Target, a nuclear pore complex subunit from a Bacteroidales bacterium: MSAMIEPLVIQATHDCPDVILNKEMNCLEISGKALPENPKEFFNPIVDWIKEYAKEPNDETIISFKMEYINSASQKKIHDIILICKEIHERNNPVYIDWYYHPDDDGMKEEGETLSDLVKIPFRFFIY

Starting design, a 64-residue minibinder: MLTLEEYKELLREAFKAGKGFDFMANFVKEMRRRKGKESRRMYREVLKLYEELLREEKERERRR

This is the structural model for those sequences.
């Protein structure tokens, strides 16, 4: 019906996570380690994709973060991504942030809880 | 320990400097470690200010 935004797929490296942003497949996932040397260069295409997606989101938006490590610059960019998802939620469109953490990684759990406190939209927490 | 008004002032300064998220991430972690009625009130009030600052920033960006 509307123009379908092209998928954005980024293969993981040692310092950068896997990214799968595919509206048609209803798959929005970021996983791995996030410590890019240039955070703006890495994250700006992701932020831009989410902004365009938010103009005509799917009936239900679920974005999953399965992070093994996040440096502070990357956490700030993830906060920006989640703020865009809040705009979708404010228009009464269902949004969930699925935050995955290893059971023994209290720090990663705490990072998700921090973002949940700062951006008041539904977070769901999963052990993996 | 800082007062509520001191935390609010620091947040406003940090927000103007583009460090609002950085301030809030540390603040939330600090308040989680503390127990008591004063810390919970401080947590709620500072979070409320952050939400207001984000909303105001978004409005300014829309109008430019």

The site was a largely helical surface of the target, with L83, L115 and L118 lying among polar and charged residues such as K76, H79, E110, D117 and K120. The starting binder faced it mainly with its second and third helices. All structures described here were generated by computer, and all effects on binding were predicted from them rather than measured.

## Step 1: position 28

The swap was V to Y at position 28, and the binder's predicted hold on the target became looser. In the second helix, V28 had rested against the target's D117 and L118. The variant could not be placed reliably on the target, so its contacts were unknown. The aromatic ring may have been too large for a space that suited valine. The starting design remained the running best.

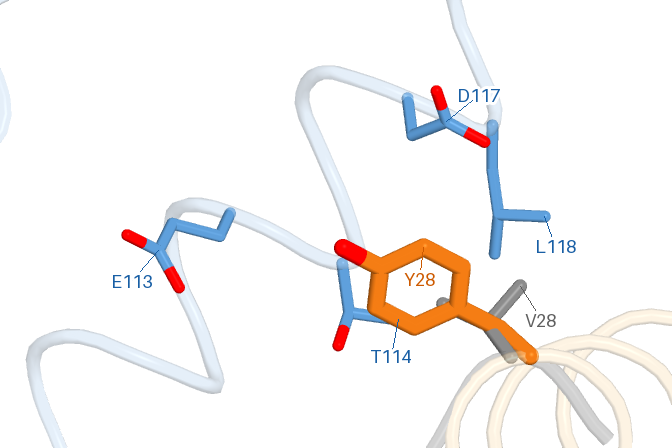
V to Y at position 28 near target E113, T114, D117 and L118, with the old side chain gray, the new one orange and target residues blue. Here and below, any dashes link polar atoms that lie close in one sampled model; the text follows the consensus of the predictions, so the two can differ.

## Step 2: position 47

Of the running best and the variant with L to Y at position 47, the better predicted binder was the running best. L47, in the third helix, had lain against target L118. Tyrosine kept that contact, reached target K120 and hydrogen-bonded to the L118 backbone. However, binder Y43 shifted its hydrogen bond from the side chain of target D117 to the backbone, and binder L54 lost target L83. The larger residue apparently gained contacts at its neighbors' expense.

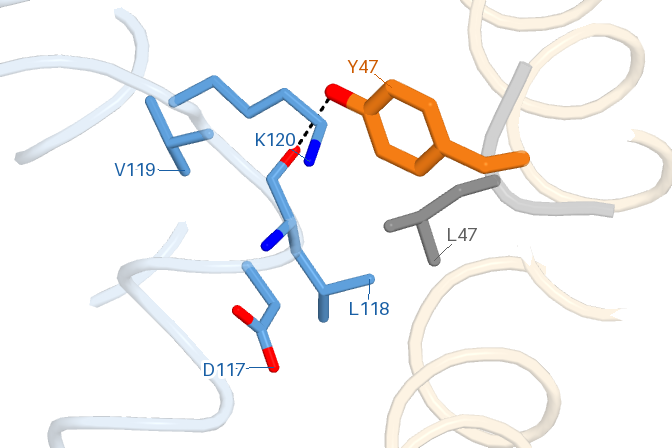
L to Y at position 47, with target D117, L118, V119 and K120.

## Step 3: positions 28, 47 and 54

The computed outcome of V to W at position 28, L to M at position 47 and L to Y at position 54 was a large loss. The original residues had covered target D117, L118 and L83, and the variant yielded no dependable model of the complex. No single swap could be blamed, although a bulky ring at position 28 echoed step 1.

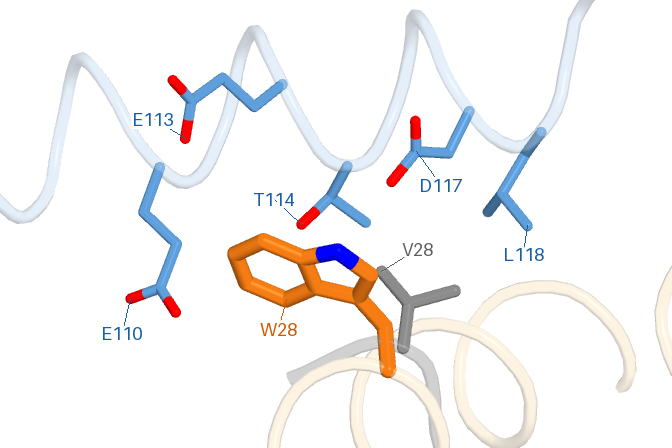
V to W at position 28, with the variant laid onto the earlier design's pose, near target E110, E113, T114, D117 and L118.

## Step 4: position 25

The variant with A to L at position 25 was predicted to bind more tightly and became the running best. In the second helix, A25 had only grazed target T114 and L118, and leucine likewise only brushed Q75 and T114. The clearer changes were nearby. Binder V28 moved from target D117 to T114, and binder R32 gained a hydrogen bond to T114. The longer side chain may have helped by adjusting how the helix sat on the target.

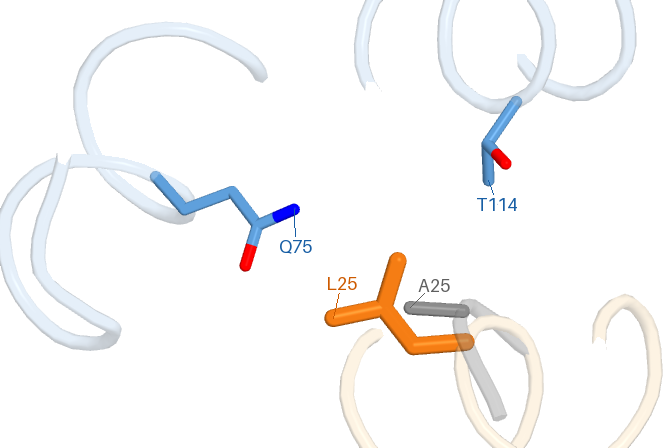
A to L at position 25, with target Q75 and T114.

## Step 5: position 21

With F to Q at position 21, the binder was expected to engage the target far less avidly than the running best. F21 had spread its ring across target Q75, K76, H79, L115 and L118, and with glutamine no trustworthy bound arrangement emerged. A flexible, polar amide was probably a poor substitute for a flat hydrophobic surface against the two target leucines.

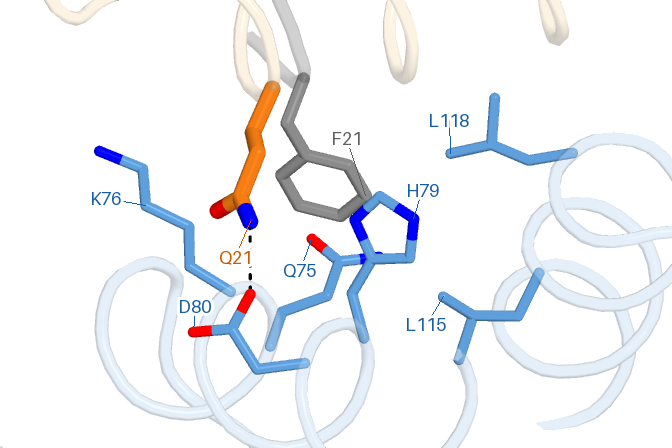
F to Q at position 21, with target Q75, K76, H79, D80, L115 and L118.

## Step 6: position 54

The swap was L to W at position 54, and the modelled hold on the target became much looser. Tryptophan preserved the leucine's contact with target L83 and also touched and hydrogen-bonded to D80. Elsewhere, binder F21 lost target L115, binder V28 slid from target T114 to D117 and L118, and binder Y43 traded the side chain of target D117 for its backbone. As in step 2, a larger residue seemed to unsettle the wider interface.

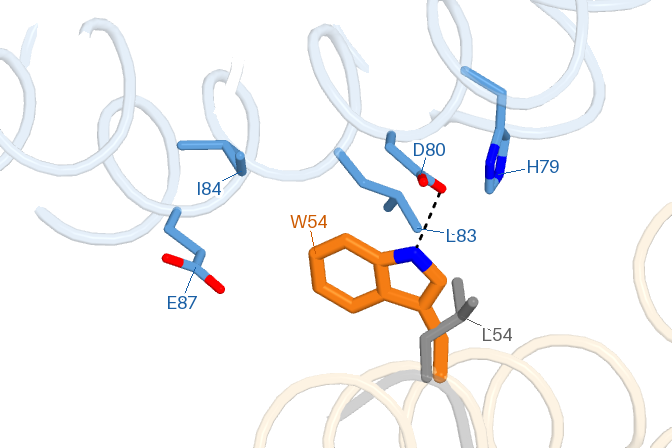
L to W at position 54, with the old binder laid onto the new pose, near target H79, D80, L83, I84 and E87.

## Step 7: positions 26, 37 and 58

Between the running best and a variant with N to A at position 26, K to P at position 37 and K to A at position 58, the prediction favored neither. Positions 26 and 37 had no lasting contact with the target in either design. Alanine at 58 gave up the lysine's contact with target E87 and its salt bridge to E90. Those interactions appeared dispensable, unless the other swaps had offset their loss. None of the swaps was kept.

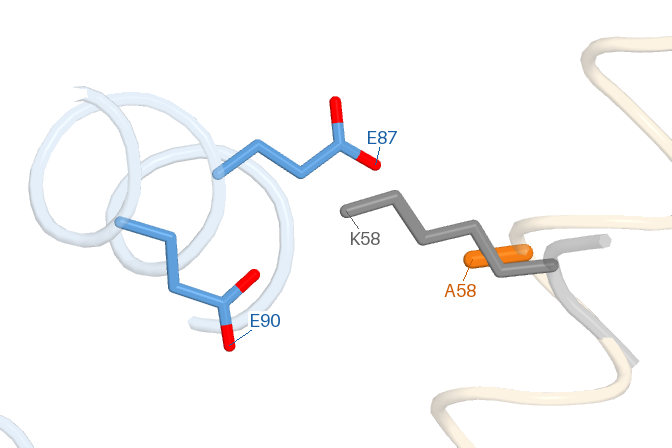
K to A at position 58, with target E87 and E90.

## Step 8: position 51

The predicted outcome of E to D at position 51 was an improvement, and the swap was carried forward. This third-helix glutamate, initially paired with target K120, by now formed a salt bridge with target K86. Aspartate kept that bridge, while binder R32 gained one with target E110. The shorter acid may have held the same charge pair with less flexibility, or allowed a slightly different seating of the binder.

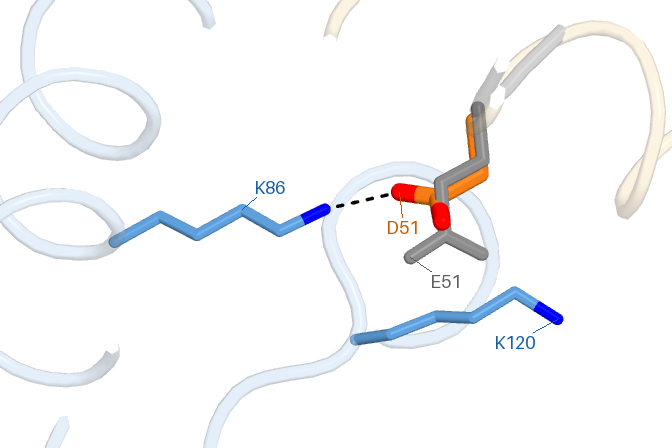
E to D at position 51, with target K86 and K120.

## Step 9: position 21

The variant with F to L at position 21 was predicted to bind less tightly than the running best. Leucine still met target K76 and H79 but no longer reached Q75, L115 or L118. Binder R32 also left its salt bridge with target E110 for one with D117, and contacted E113. Together with step 5, this suggested that hydrophobic character helped here, but that spanning the patch took the breadth of the ring.

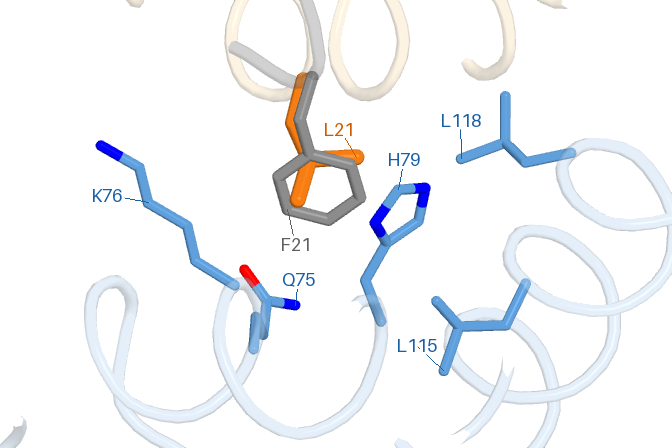
F to L at position 21, with target Q75, K76, H79, L115 and L118.

## Step 10: positions 22, 37 and 48

A mutant with D to E at position 22, K to P at position 37 and K to D at position 48 was expected to bind more avidly, and it became the running best. D22 no longer held its initial salt bridge to target K76, whereas the longer glutamate lay against that lysine and restored the pair. At position 48, a lysine with no stable partner became an aspartate bridged to target K120. Position 37 stayed clear of the target. The new charge pairs were a plausible explanation, though neither was tested alone.

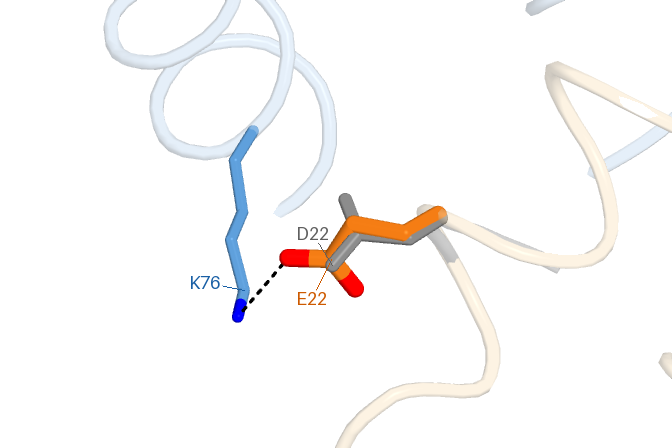
D to E at position 22, with target K76.

## Step 11: positions 13, 25 and 35

The swaps were E to R at position 13, L to S at position 25 and K to G at position 35, and the computed hold became much looser. Positions 13 and 35, in the first helix and a loop, did not engage the target before or after. Serine skimmed target T114 and L118 where leucine had skimmed Q75 and T114, and binder G18 gained a backbone hydrogen bond to target K76. These contacts did not explain the loss.

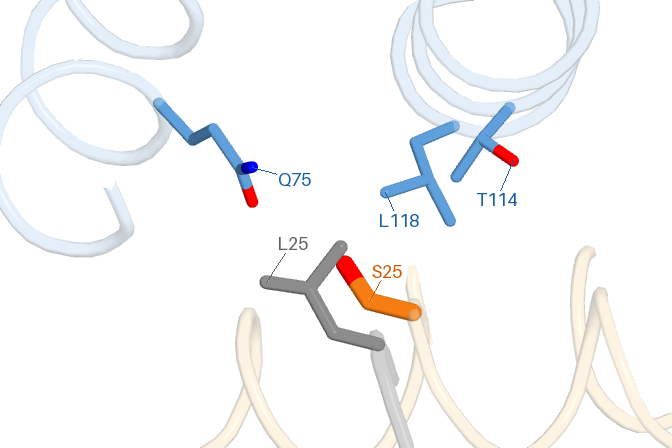
L to S at position 25, with target Q75, T114 and L118.

## Step 12: position 25

Of the running best and the variant with L to K at position 25, neither was the better predicted binder. Lysine replaced the leucine's light contacts with a hydrogen bond to target Q75, while binder E22 lost its salt bridge to target K76. The gain and loss may have balanced, and the position evidently tolerated a long charged side chain. Leucine was retained.

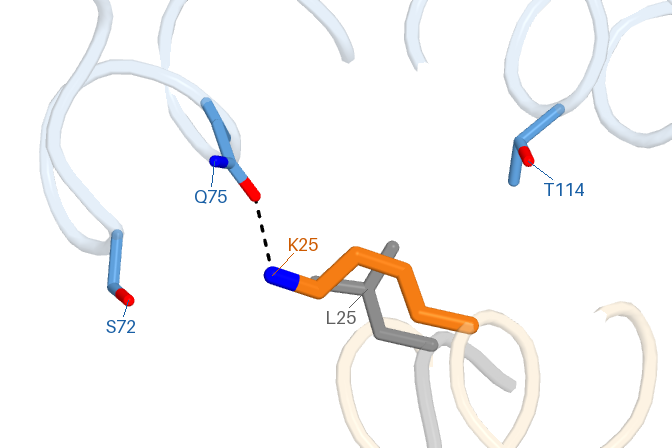
L to K at position 25, with target S72, Q75 and T114.

## Step 13: positions 10, 25 and 48

The modelled outcome of L to R at position 10, L to S at position 25 and D to K at position 48 was a loss. Position 10 remained away from the target, and serine made only glancing contact with target Q75, T114 and L118. Lysine at 48 removed the salt bridge to target K120. Binder G18 gained a backbone hydrogen bond to target K76, and binder K29 a salt bridge to target E111, but the individual effects could not be separated.

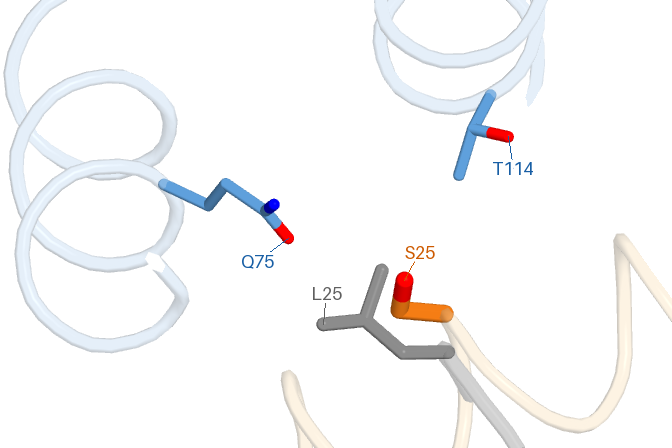
L to S at position 25, with target Q75 and T114.

## Step 14: position 25

The variant with only L to S at position 25 was predicted to bind less tightly than the running best. Serine merely brushed target T114, although binder G18 again bonded to target K76 and binder R32 gained contacts with target E113. Since alanine and serine both fell short of leucine while lysine matched it, side-chain length seemed to matter here. This swap could have accounted for the loss in step 13, leaving the value of binder D48 unresolved. The larger loss in step 11 suggested an added cost from the swaps at 13 or 35.

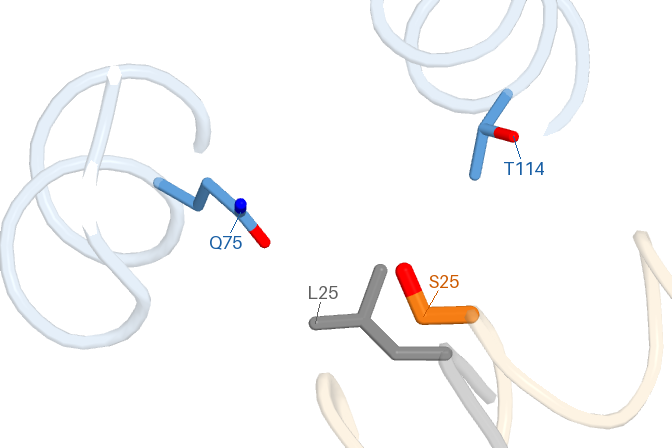
L to S at position 25 as a single swap, with target Q75 and T114.

## Step 15: position 43

With Y to A at position 43, the binder was expected to engage the target far less avidly. From the third helix, Y43 had lain against target D117 and hydrogen-bonded to it. Alanine could offer neither the ring nor the hydroxyl, and the complex could no longer be modelled with confidence. The tyrosine probably served as an anchor, consistent with the losses in steps 2 and 6 when its bond shifted.

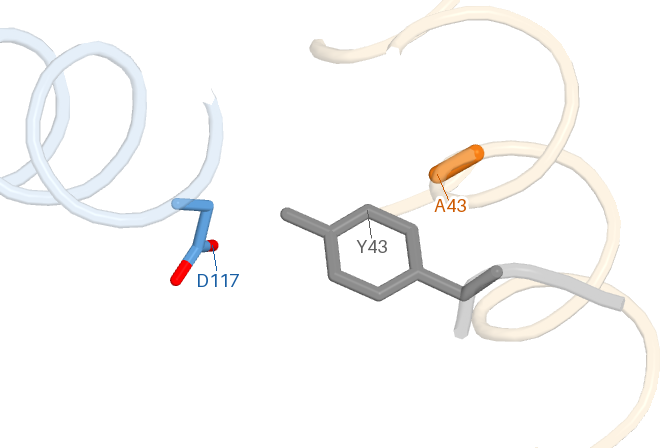
Y to A at position 43, with target D117.

## Step 16: position 19

The swap was K to G at position 19, and the predicted hold was neither tighter nor looser. Neither residue made a persistent contact with the target. Glycine often weakens a helix, but may have cost little at the start of the second one. The swap was not kept.

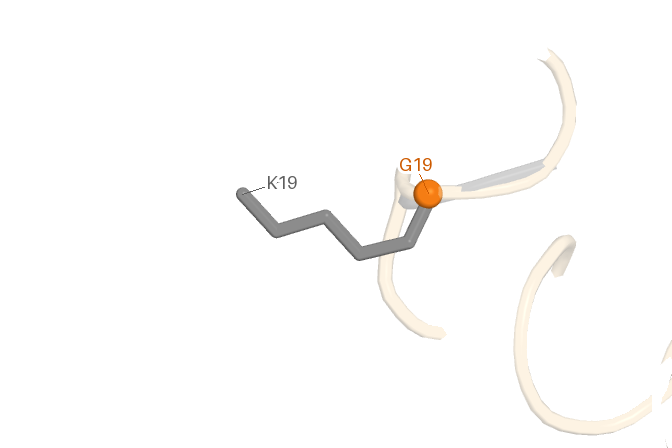
K to G at position 19, with no target residue close enough to be drawn.

## Step 17: position 17

Between the running best and the variant with A to E at position 17, the prediction showed no preference. This first-helix position was out of contact with the target in both, so the added charge presumably had no partner. The running best was unchanged.

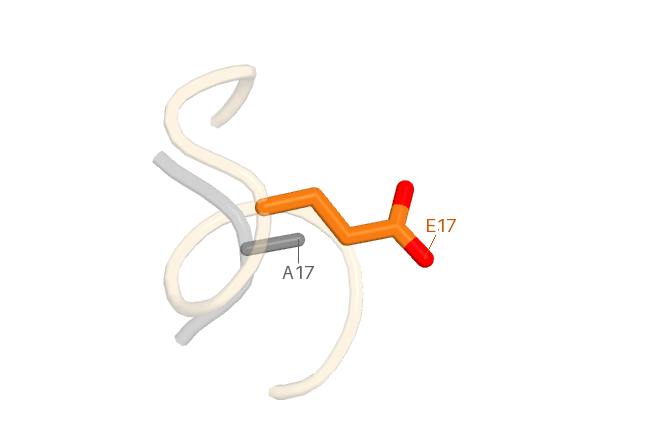
A to E at position 17, with no target residue near enough to be shown.

## Step 18: position 32

The computed outcome of R to Y at position 32 was a loss. In the second helix, R32 had lain along target E110, formed a salt bridge with it, and hydrogen-bonded to its backbone and to T114. Tyrosine sustained none of these contacts, and a new backbone hydrogen bond from binder G18 to target K76 did not compensate. An uncharged ring seemed ill suited to this acidic patch.

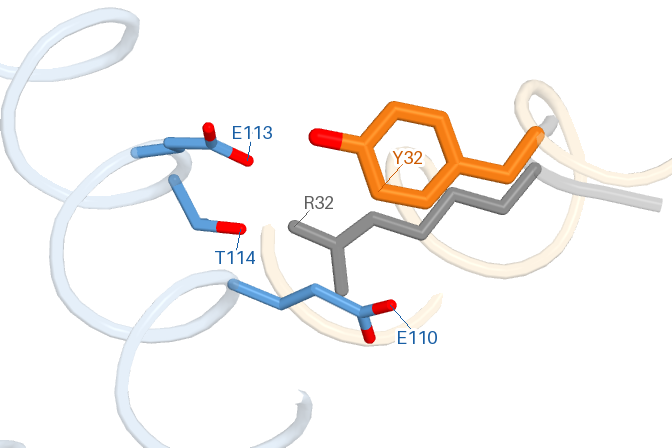
R to Y at position 32, with target E110, E113 and T114.

## Step 19: position 32

The variant with R to F at position 32 was predicted to bind far less tightly than the running best. Phenylalanine only grazed target E110 and T114, with no charge or side-chain donor to replace the arginine's bonds. Both aromatic swaps thus pointed to a need for those polar interactions, though the contacts did not show why phenylalanine fared worse than tyrosine.

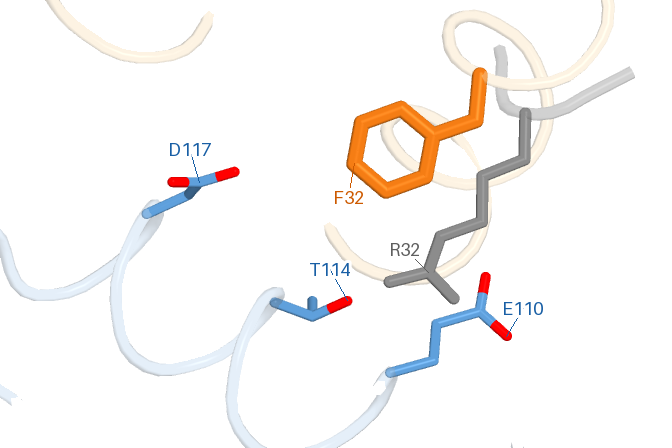
R to F at position 32, with target E110, T114 and D117.

## Final design

The best design overall came from step 10 and had this sequence: MLTLEEYKELLREAFKAGKGFEFMLNFVKEMRRRKGPESRRMYREVLDLYDELLREEKERERRR

It carried D to E at position 22, A to L at position 25, K to P at position 37, K to D at position 48 and E to D at position 51. It was predicted to bind far better than the starting design, with a confidently modelled interface.

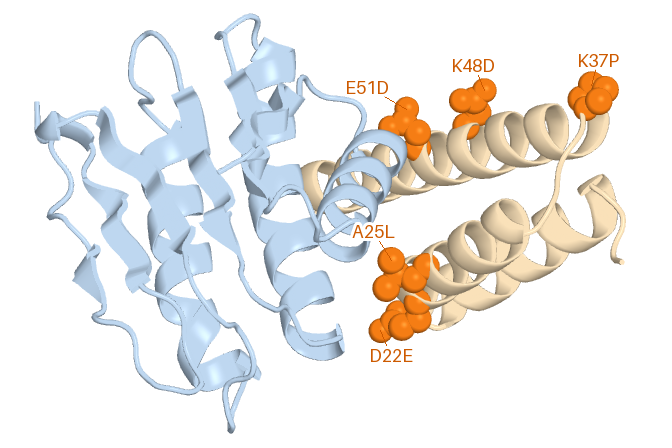
The whole final complex, with the target pale blue, the binder pale orange and the side chains that differ from the start as orange spheres.

## What the predictions favored

The predictions favored three binder anchors: a broad hydrophobic ring at 21 over target H79, L115 and L118, a tyrosine at 43 bonded to target D117, and an arginine at 32 engaging target E110 and T114. Between and beside them, compact aliphatic residues suited positions 28, 47 and 54, facing target T114, L118 and L83, and a long side chain suited position 25. Binder M24 and Y50 also contacted target L118, with Y50 bonding to H79, but neither was varied.

Acids at binder positions 22, 48 and 51 complemented target K76, K120 and K86, although only the aspartate at 51 was shown alone to improve the prediction. Positions 17 and 19, and probably 58, were tolerant. The changes to avoid were shrinking or replacing the anchors, placing a small residue at 25, and introducing large aromatics at 28, 47 or 54, even where they added a hydrogen bond.